Sequence changes in a nanobody designed against a corrinoid adenosyltransferase

The target was a corrinoid adenosyltransferase from unclassified Chloroflexota, with the sequence: MSAARRTSARVTTRTGDGGDTSLFSKDRVRKTDPRIDALGDLDEAQSAIGMARAMAPRSSLGRELLELQRGLYVAMSEVATPRLDLARLPQRIDAAALERLDRALEKARASVRVEGRFVIPGETRIAAAVDYARTVARRAERSVVACVDAGLVDADPLLPWLNRASDFLFVLARASERAPRPAKSATAKSQAKTRRAKR

The starting nanobody, numbered sequentially rather than by an antibody scheme, was: EVKLVESGGGLVQPGGSLRLSCAASGSISDFYVIGWYRQTPGKQRDLVADINRKGKEFYGDSVKGRFTISRDNTKNTVYLQMNSLKPEDTAVYYCYGYERDSGTYWGQGTQVTVSS

The predicted pose of the binder on its target:
């Protein structure tokens, strides 16, 4: 099942316009709906992942980033949907989605030596972009927690999925930080291909 | 590490009441949410009620007004008071909870049967 085709991530027209500037009623004080904030933060996280993916076209990194973006489409639809109507969604962040992400994370960790070292983002442009996307995703997770605390959104398995997504972005950034290679060496391509085939 | 154990199920006549308890083997004060799902054979689990860490309660449409969820963090226990029971409430009731660092916990389930 493909991700939503055109406007499902924006289907949250329930977020309303905001910005009622009426000077004639003090009852018209605009209140921040936590769903509006969460949807905006999730949309930003998807865009940040998209920026990273654009740097890695036709790569395993790009495919993993695209799968996360598809998951974020589903997460946004879920956040926008009243809890009693969730069964009507064609797709939710469900246990299977979390399991798939967990397997992808485990595989990525196995292929990368992620030590307990402190990491300063910026080693490469791709890794910097993925690390930036990670931080945006972490902020989006906090915004979704606010929706859960307000009783508007189901926590399970959406929150674990969001948490894993940022962990996955961290590991993907580390995986993308290969030693700089000679751009035109056939041996380097063979070694990189062989290294990726090892587990 | 936290185990959830349900109790209080059983057989009851239509219109009767039962109180389910879900005892946790550890602290539930930091759970984002804890509550109850129910399942009849061949069907998906349905959310019955949950209560979040801010005390906000949520009820499925079919039980609203008849069931009451509560939690006692000092006893690490969640309760589901079920009143005006109907045959349609017959199911296995599962306690569940979500905690950020440890993930999702499910109990083993307790059978509730509403039948004359």
């Amino acid at each position: 099942m493909s991700a939503a085709r055109r406007t499902s991530a924006r289907v949250t027209t329930r977020t309303g316009d905001g910005g009622d500037t009426s000077l004639f009623s003090k009852d018209r004080v605009r209140k921040t709906d936590p769903r509006i904030d969460a949807l905006g933060d999730l949309d930003e996280a998807q865009s940040a992942i998209g920026m990273a993916r654009a740097m890695a076209p036709r790569s395993s990194l790009g495919r993993e980033l695209l799968e996360l973006q598809r998951g974020l489409y589903v997460a946004m639809s879920e956040v926008a949907t009243p809890r009693l109507d969730l069964a009507r969604l064609p797709q939710r962040i469900d246990a299977a989605a979390l399991e798939r992400l967990d397997r992808a994370l485990e595989k990525a960790r196995a292929s990368v030596r992620v030590e307990g070292r402190f990491v300063i983002p910026g080693e490469t442009r791709i890794a910097a972009a993925v690390d930036y996307a990670r931080t945006v995703a972490r902020r989006a997770e906090r915004s979704v927690v606010a929706c859960v605390d307000a009783g508007l959104v189901d926590a399970d398995p959406l929150l674990p999925w969001l948490n894993r997504a940022s962990d996955f972005l961290f590991v993907l950034a580390r995986a993308s930080e290969r030693a700089p290679r000679p751009a035109k060496s056939a041996t380097a391509k063979s070694q990189a291909k062989t290294r990726r085939a090892k587990r | 590490e936290v185990k959830l154990v349900e109790s209080g199920g059983g057989l009851v006549q239509p219109g009767g009441s039962l109180r389910l308890s879900c005892a946790a083997s550890g602290s539930i004060s930091d759970f984002y949410v804890i509550g109850w799902y129910r399942q009849t054979p061949g069907k998906q689990r349905d959310l019955v009620a949950d209560i979040n860490r801010k005390g906000k309660e949520f009820y499925g449409d079919s039980v609203k007004g008849r069931f009451t969820i509560s939690r006692d963090n000092t006893k690490n226990t969640v309760y589901l008071q079920m009143n005006s029971l109907k045959p349609e409430d017959t199911a296995v009731y599962y306690c569940y909870g979500y905690e950020r660092d440890s993930g999702t916990y499910w109990g083993q389930g307790t059978q509730v049967t509403v039948s004359s």

All structures and outcomes described here were computed, and none was measured.

The first round introduced T104I in the binder's CDR3. The starting design had no reliable placement on the target, so no partners could be assigned to Thr104. Against that design, T104I likely lost on predicted binding. The variant, with a larger aliphatic side chain and no hydroxyl, could not be placed either, leaving the loss unexplained. The starting sequence remained the working design.

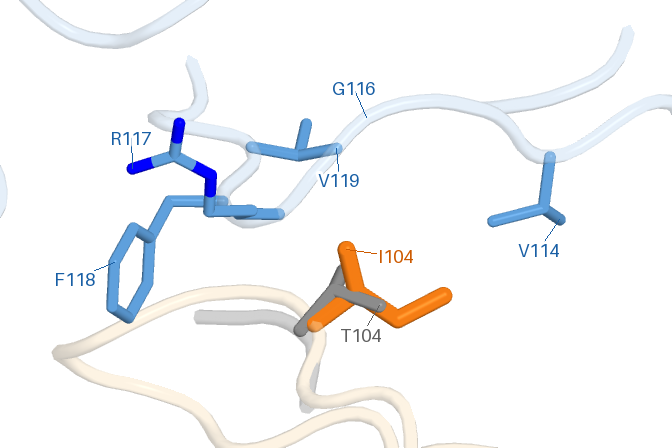
T104I near target Val114, Arg117 and Phe118, with the old binder laid onto the new pose; the old side chain is gray, the new one orange and the target residues blue. Each close-up shows one of several predicted models, with close polar atoms joined by dashes; the text goes by what most predictions agree on, which may be fewer bonds.

The second round, Y98K, replaced an aromatic CDR3 residue, whose contacts were equally unknown, with a flexible, positively charged one. Owing to Y98K, the modelled complex weakened. No dependable pose emerged to show whether the missing ring or the added charge mattered.

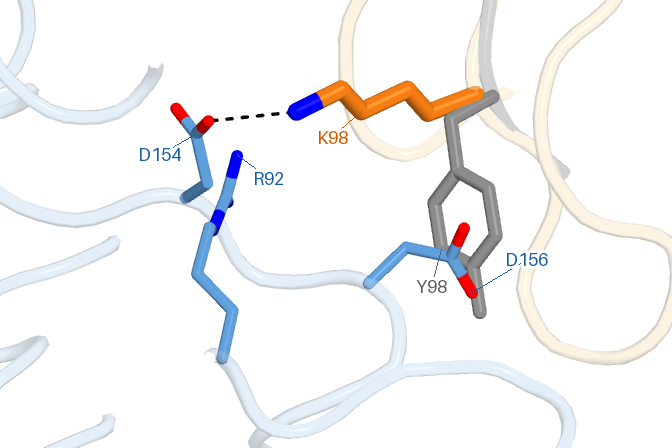
Y98K near target Arg92, Asp154 and Asp156, with the old binder laid onto the new pose.

In the third round, D50S/K56M removed two opposite charges from CDR2, where neither Asp50 nor Lys56 had an assignable partner. This form of the binder was predicted to grip the target less tightly. Its placement stayed uncertain, and the effects of the two changes could not be separated.

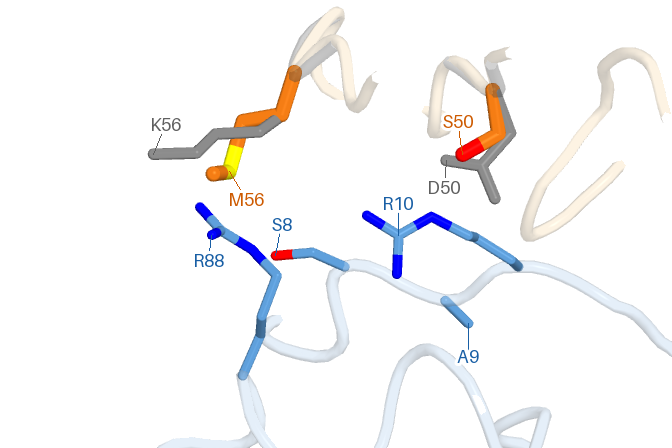
D50S/K56M near target Ser8, Arg10 and Arg88, with the old binder superimposed on the new pose.

The fourth round, F58Y, added a hydroxyl to the ring of Phe58 in CDR2, again without known contacts. Of the working design and the F58Y variant, the better predicted binder was the working design. Neither gave a structure trustworthy enough to explain the difference.

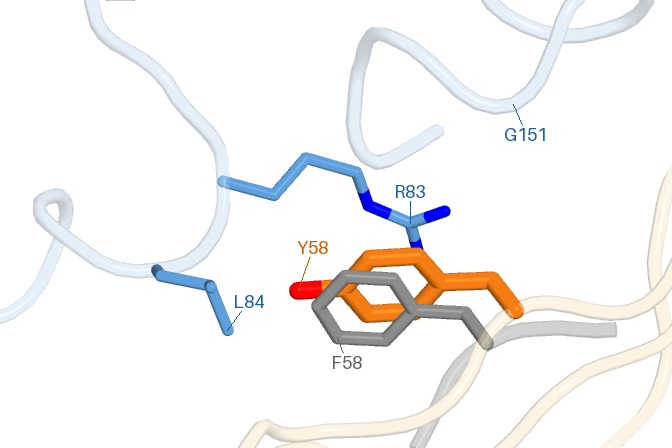
F58Y with target Arg83, Leu84 and Gly151.

The fifth round returned to the binder's Tyr98 with Y98W, which kept an aromatic side chain but enlarged it. In the computational screen, Y98W was predicted to weaken binding. The pose remained unresolved, although the result suggested that aromatic character alone could not stand in for tyrosine.

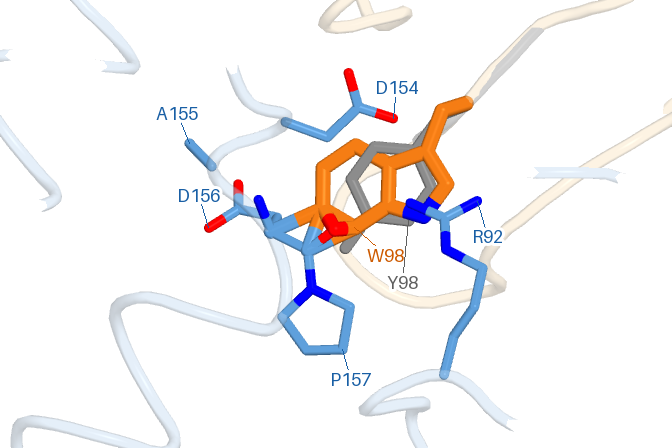
Y98W near target Arg92, Asp154 and Asp156, with the old binder laid onto the new pose.

The sixth round, R53D/Y98T, combined a charge reversal in CDR2 with a small polar residue in CDR3, at positions whose partners were still undefined. With these changes, predicted binding suffered. There was again no settled pose, and neither change could be singled out as the cause.

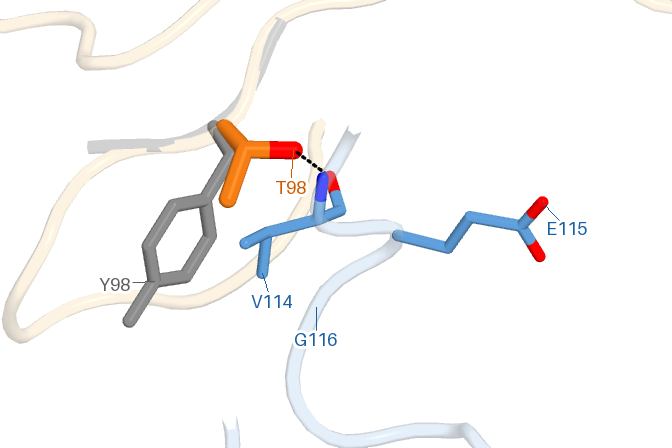
Y98T near target Val114, Glu115 and Gly116, with the old binder superimposed on the new pose.

In the seventh round, N52G removed the side chain of Asn52, a CDR2 residue with no established contacts. Against the working design, N52G likely won on predicted binding, and by a large margin. The binder now took a well-defined position, yet Gly52 itself made no consistent contact with the target. The benefit was therefore probably indirect: glycine can adopt backbone angles that other residues disfavor, and losing the amide may also have let neighboring residues approach the target. The N52G variant became the working design.

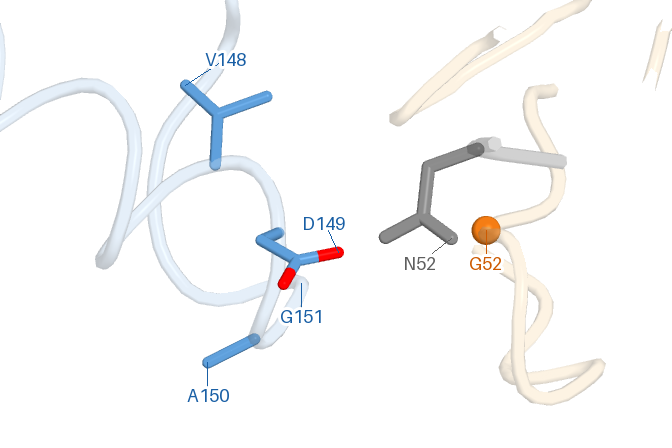
N52G with target Val148, Asp149, Ala150 and Gly151.

The eighth round tested Y98N. In the newly defined pose, the binder's Tyr98 lay against Val145 and Leu159, two hydrophobic residues in target helices. Owing to Y98N, the modelled complex weakened greatly, and the binder could no longer be placed reliably. A short, polar amide was presumably a poor cover for the nonpolar surface that the ring had occupied.

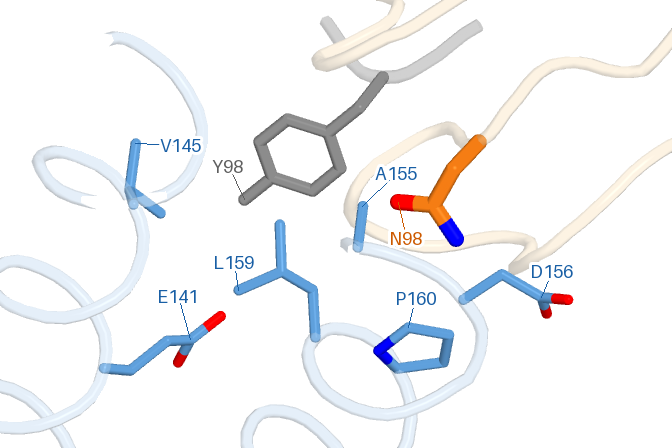
Y98N with target Glu141, Val145, Asp156 and Leu159.

The ninth round introduced two arginines through F58R/T104R. Binder Phe58 had rested on target Arg83 and Leu84, while Thr104 had only grazed target Asp156 and Pro160. This form of the binder was expected to hold the target far less tightly, and it had no dependable pose. An arginine at position 58 would have traded a hydrophobic ring for a positive charge beside target Arg83, a plausible penalty, but added bulk at position 104 could also have been responsible.

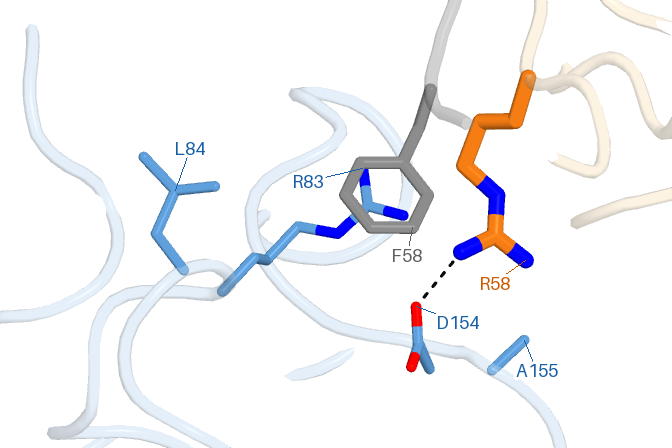
F58R with target Arg83, Leu84, Asp154 and Ala155.

The tenth round, Y32K/R53H, altered two binder residues that shared a partner. Tyr32 in CDR1 had packed against target Val145 and Asp149, and Arg53 had formed a salt bridge with the same aspartate. Of the two designs, the better predicted binder was by far the working design. The variant lacked a defined pose. Histidine, shorter than arginine and mostly neutral, was unlikely to preserve the salt bridge, and lysine offered no flat face to the valine, though the paired changes left their separate costs unknown.

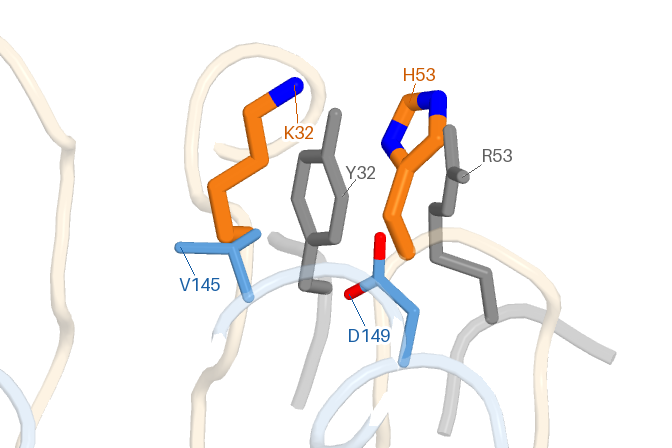
Y32K/R53H with target Val145 and Asp149.

The eleventh round introduced D30S/T104S. Asp30 in CDR1 had made no lasting contact, and Thr104 had lain at the edge of target Asp156 and Pro160. In the screen, the pair was predicted to strengthen binding. Ser30 likewise had no steady partner, and Ser104 brushed only Pro160. Elsewhere, binder Tyr96 gained packing against target Ala155 and Asp156, while binder Tyr37 lost a hydrogen bond to the Asp156 backbone. Removing a methyl group may have let CDR3 settle differently, or removing a negative charge may have suited a site rich in aspartates, but neither change was tested alone. Both were carried forward alongside N52G.

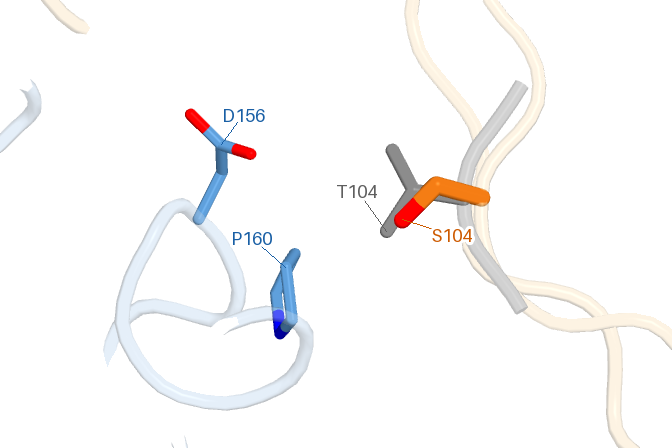
T104S with target Asp156 and Pro160.

The twelfth round, V33I/F58W, enlarged two hydrophobic binder residues. Val33 in CDR1 had touched target Val148, and Phe58 had lain against target Arg83 and Leu84. With these changes, predicted binding suffered severely, and the placement became uncertain. One or both sites may have had little room for a larger side chain, a reading compatible with the earlier result for F58Y.

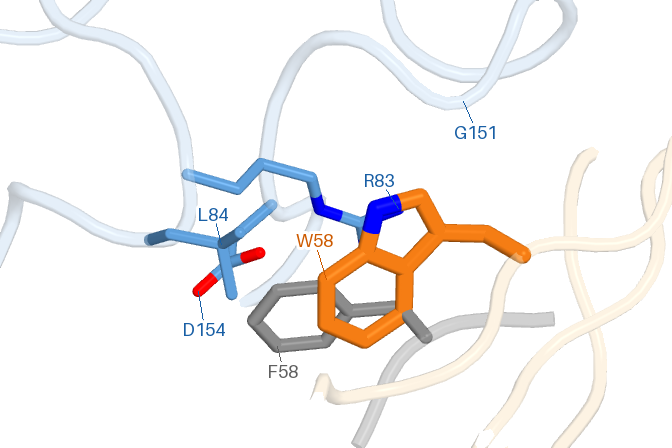
F58W with target Arg83, Leu84, Gly151 and Asp154.

In the thirteenth round, Y96R replaced the CDR3 tyrosine that had come to rest on target Ala155 and Asp156. Against the working design, Y96R likely lost heavily on predicted binding. Arg96 nevertheless packed against Asp156 and formed a salt bridge with it. Binder Lys54 and Tyr98 gained contacts with target Asp149 and Pro160, respectively, but binder Tyr32, Val33 and Tyr98 lost their respective contacts with target Asp149, Val148 and Val145. The new charge pair apparently did not compensate for the missing ring and the disturbed packing across the interface.

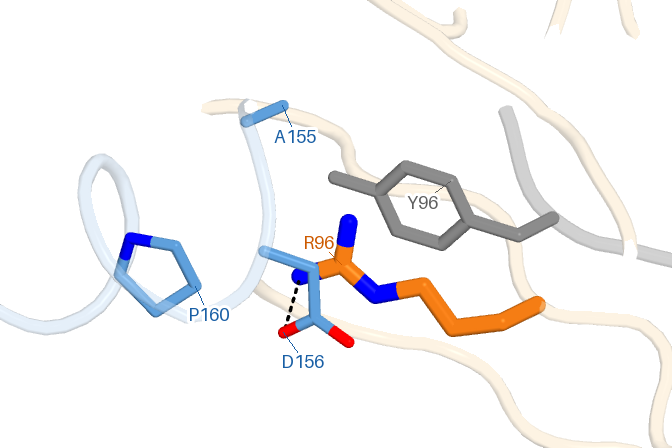
Y96R with target Ala155, Asp156 and Pro160.

The fourteenth round, Y96E, put the opposite charge in place of the same ring, beside target Ala155 and Asp156. Owing to Y96E, the computed complex weakened sharply, and no reliable pose remained. Repulsion from Asp156 may have contributed, but since both charges fared badly, the simpler inference was that this position depended on the packing of tyrosine.

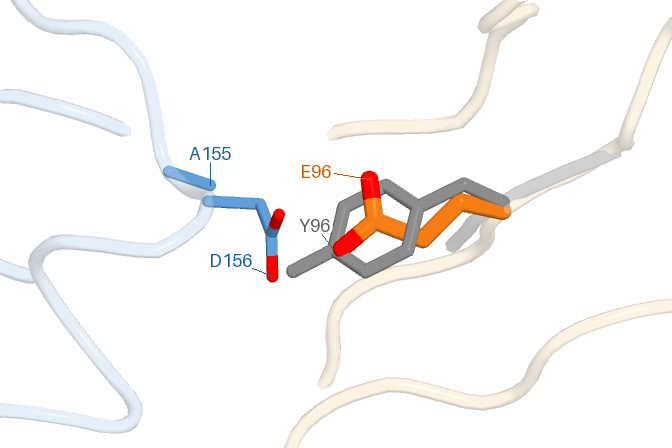
Y96E near target Ala155 and Asp156, with the variant laid onto the earlier design's pose.

The fifteenth round, Y98I, substituted a branched aliphatic side chain for the ring that covered target Val145 and Leu159. The Y98I form was predicted to grip the target much less tightly, and its position could not be established. Hydrophobicity alone thus seemed insufficient. Together with the lysine, tryptophan and asparagine variants, and the paired change to threonine, this pointed to a preference for the particular size and shape of tyrosine.

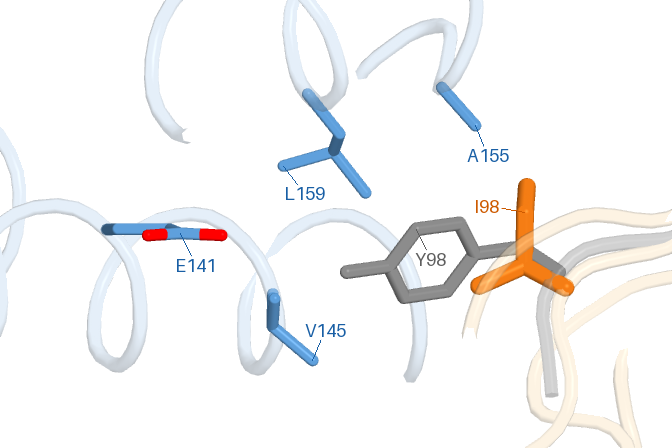
Y98I near target Val145 and Leu159, with the variant laid onto the earlier design's pose.

The sixteenth round tested S104F, where the binder's serine had made only glancing contact with target Pro160. Of the working design and the S104F variant, the working design was much the better predicted binder. The variant had no settled pose, so crowding could only be inferred. That explanation did fit the whole series, since designs with isoleucine, arginine or phenylalanine here had all lost, whereas the one with serine had gained.

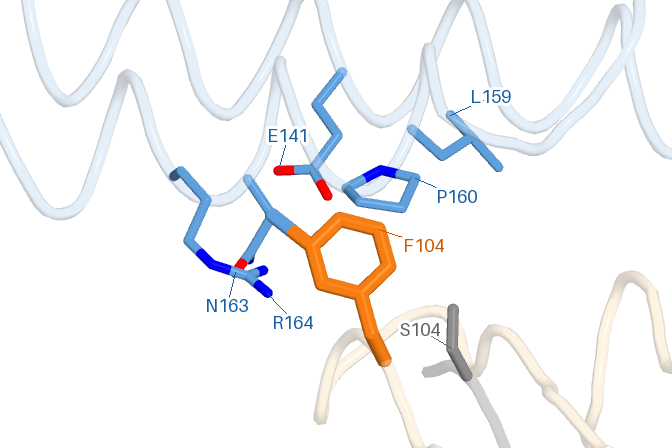
S104F with target Glu141, Leu159, Pro160, Asn163 and Arg164.

In the seventeenth round, Y32H placed a smaller ring where the binder's Tyr32 had lain against target Val145 and Asp149. In the screen, Y32H was predicted to strengthen binding. His32 kept both contacts and added a hydrogen bond to Asp149. Binder Arg53 and Lys54 each gained a backbone-to-backbone hydrogen bond with that aspartate, and Arg53 also packed against it. In exchange, binder Tyr96, Tyr98 and Trp106 lost contact with target Ala155, Val145 and Asp156, respectively. The compact imidazole probably preserved ring packing while supplying a polar partner for Asp149 and letting CDR2 draw closer. The change was retained.

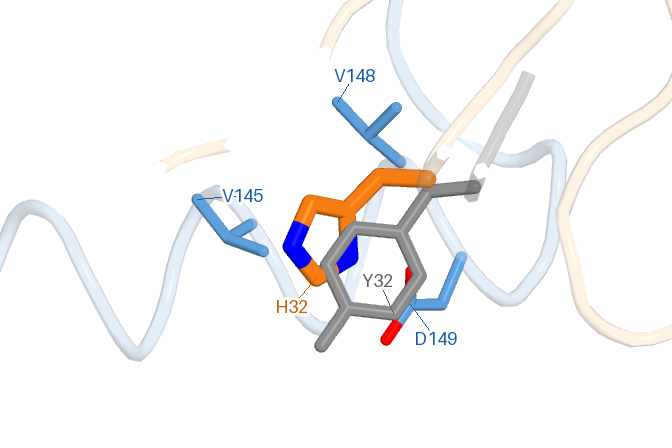
Y32H with target Val145, Val148 and Asp149.

The best design overall therefore carried D30S/Y32H/N52G/T104S. It was predicted to bind far better than the starting nanobody, through a confidently modelled interface.

Its sequence was: EVKLVESGGGLVQPGGSLRLSCAASGSISSFHVIGWYRQTPGKQRDLVADIGRKGKEFYGDSVKGRFTISRDNTKNTVYLQMNSLKPEDTAVYYCYGYERDSGSYWGQGTQVTVSS

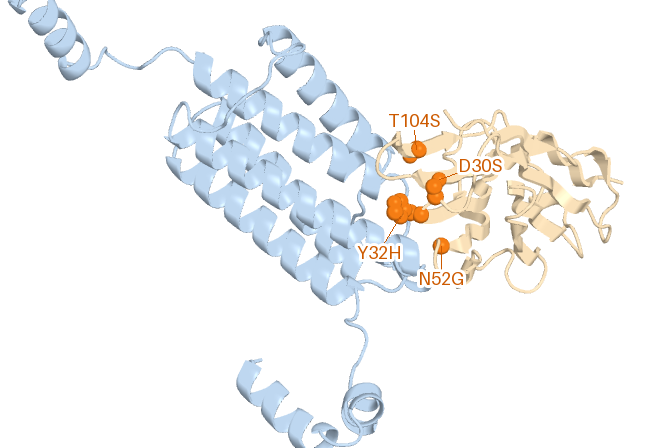
The whole final complex, with the target pale blue, the binder pale orange and the side chains that differ from the start shown as orange spheres.

Taken together, the predictions favored a binder that gathered CDR1 and CDR2 around the target's helical stretch from Val145 to Ala150. Binder position 32 was best served by a compact ring able to hydrogen bond to target Asp149, while binder Arg53 and Lys54 held the same aspartate through packing and backbone hydrogen bonds. The small hydrophobic Val33 of the binder met target Val148. At a second patch, binder Asp50 formed a salt bridge with target Arg83, and Phe58 laid its ring against that arginine and target Leu84. In CDR3, tyrosine was preferred to every alternative tried at positions 96 and 98, where it rested on target Asp156 and Leu159, respectively. Binder Arg100 packed against target Arg142 and Val145 despite the neighboring like charge, but was never varied.

The predictions also favored small residues beside these contacts, most clearly glycine at binder position 52 and, less certainly, serine at 104, which arrived together with serine at 30. They argued against bulk at 104, either charge at 96, replacing the tyrosine at 98, and enlarging or charging the side chain at 58. Changes at binder positions 33, 50, 53 and 56, and lysine at 32, were disfavored as well, though only tested in pairs. On this surface, preserving fitted ring packing was expected to serve a binder better than trading it for a new salt bridge.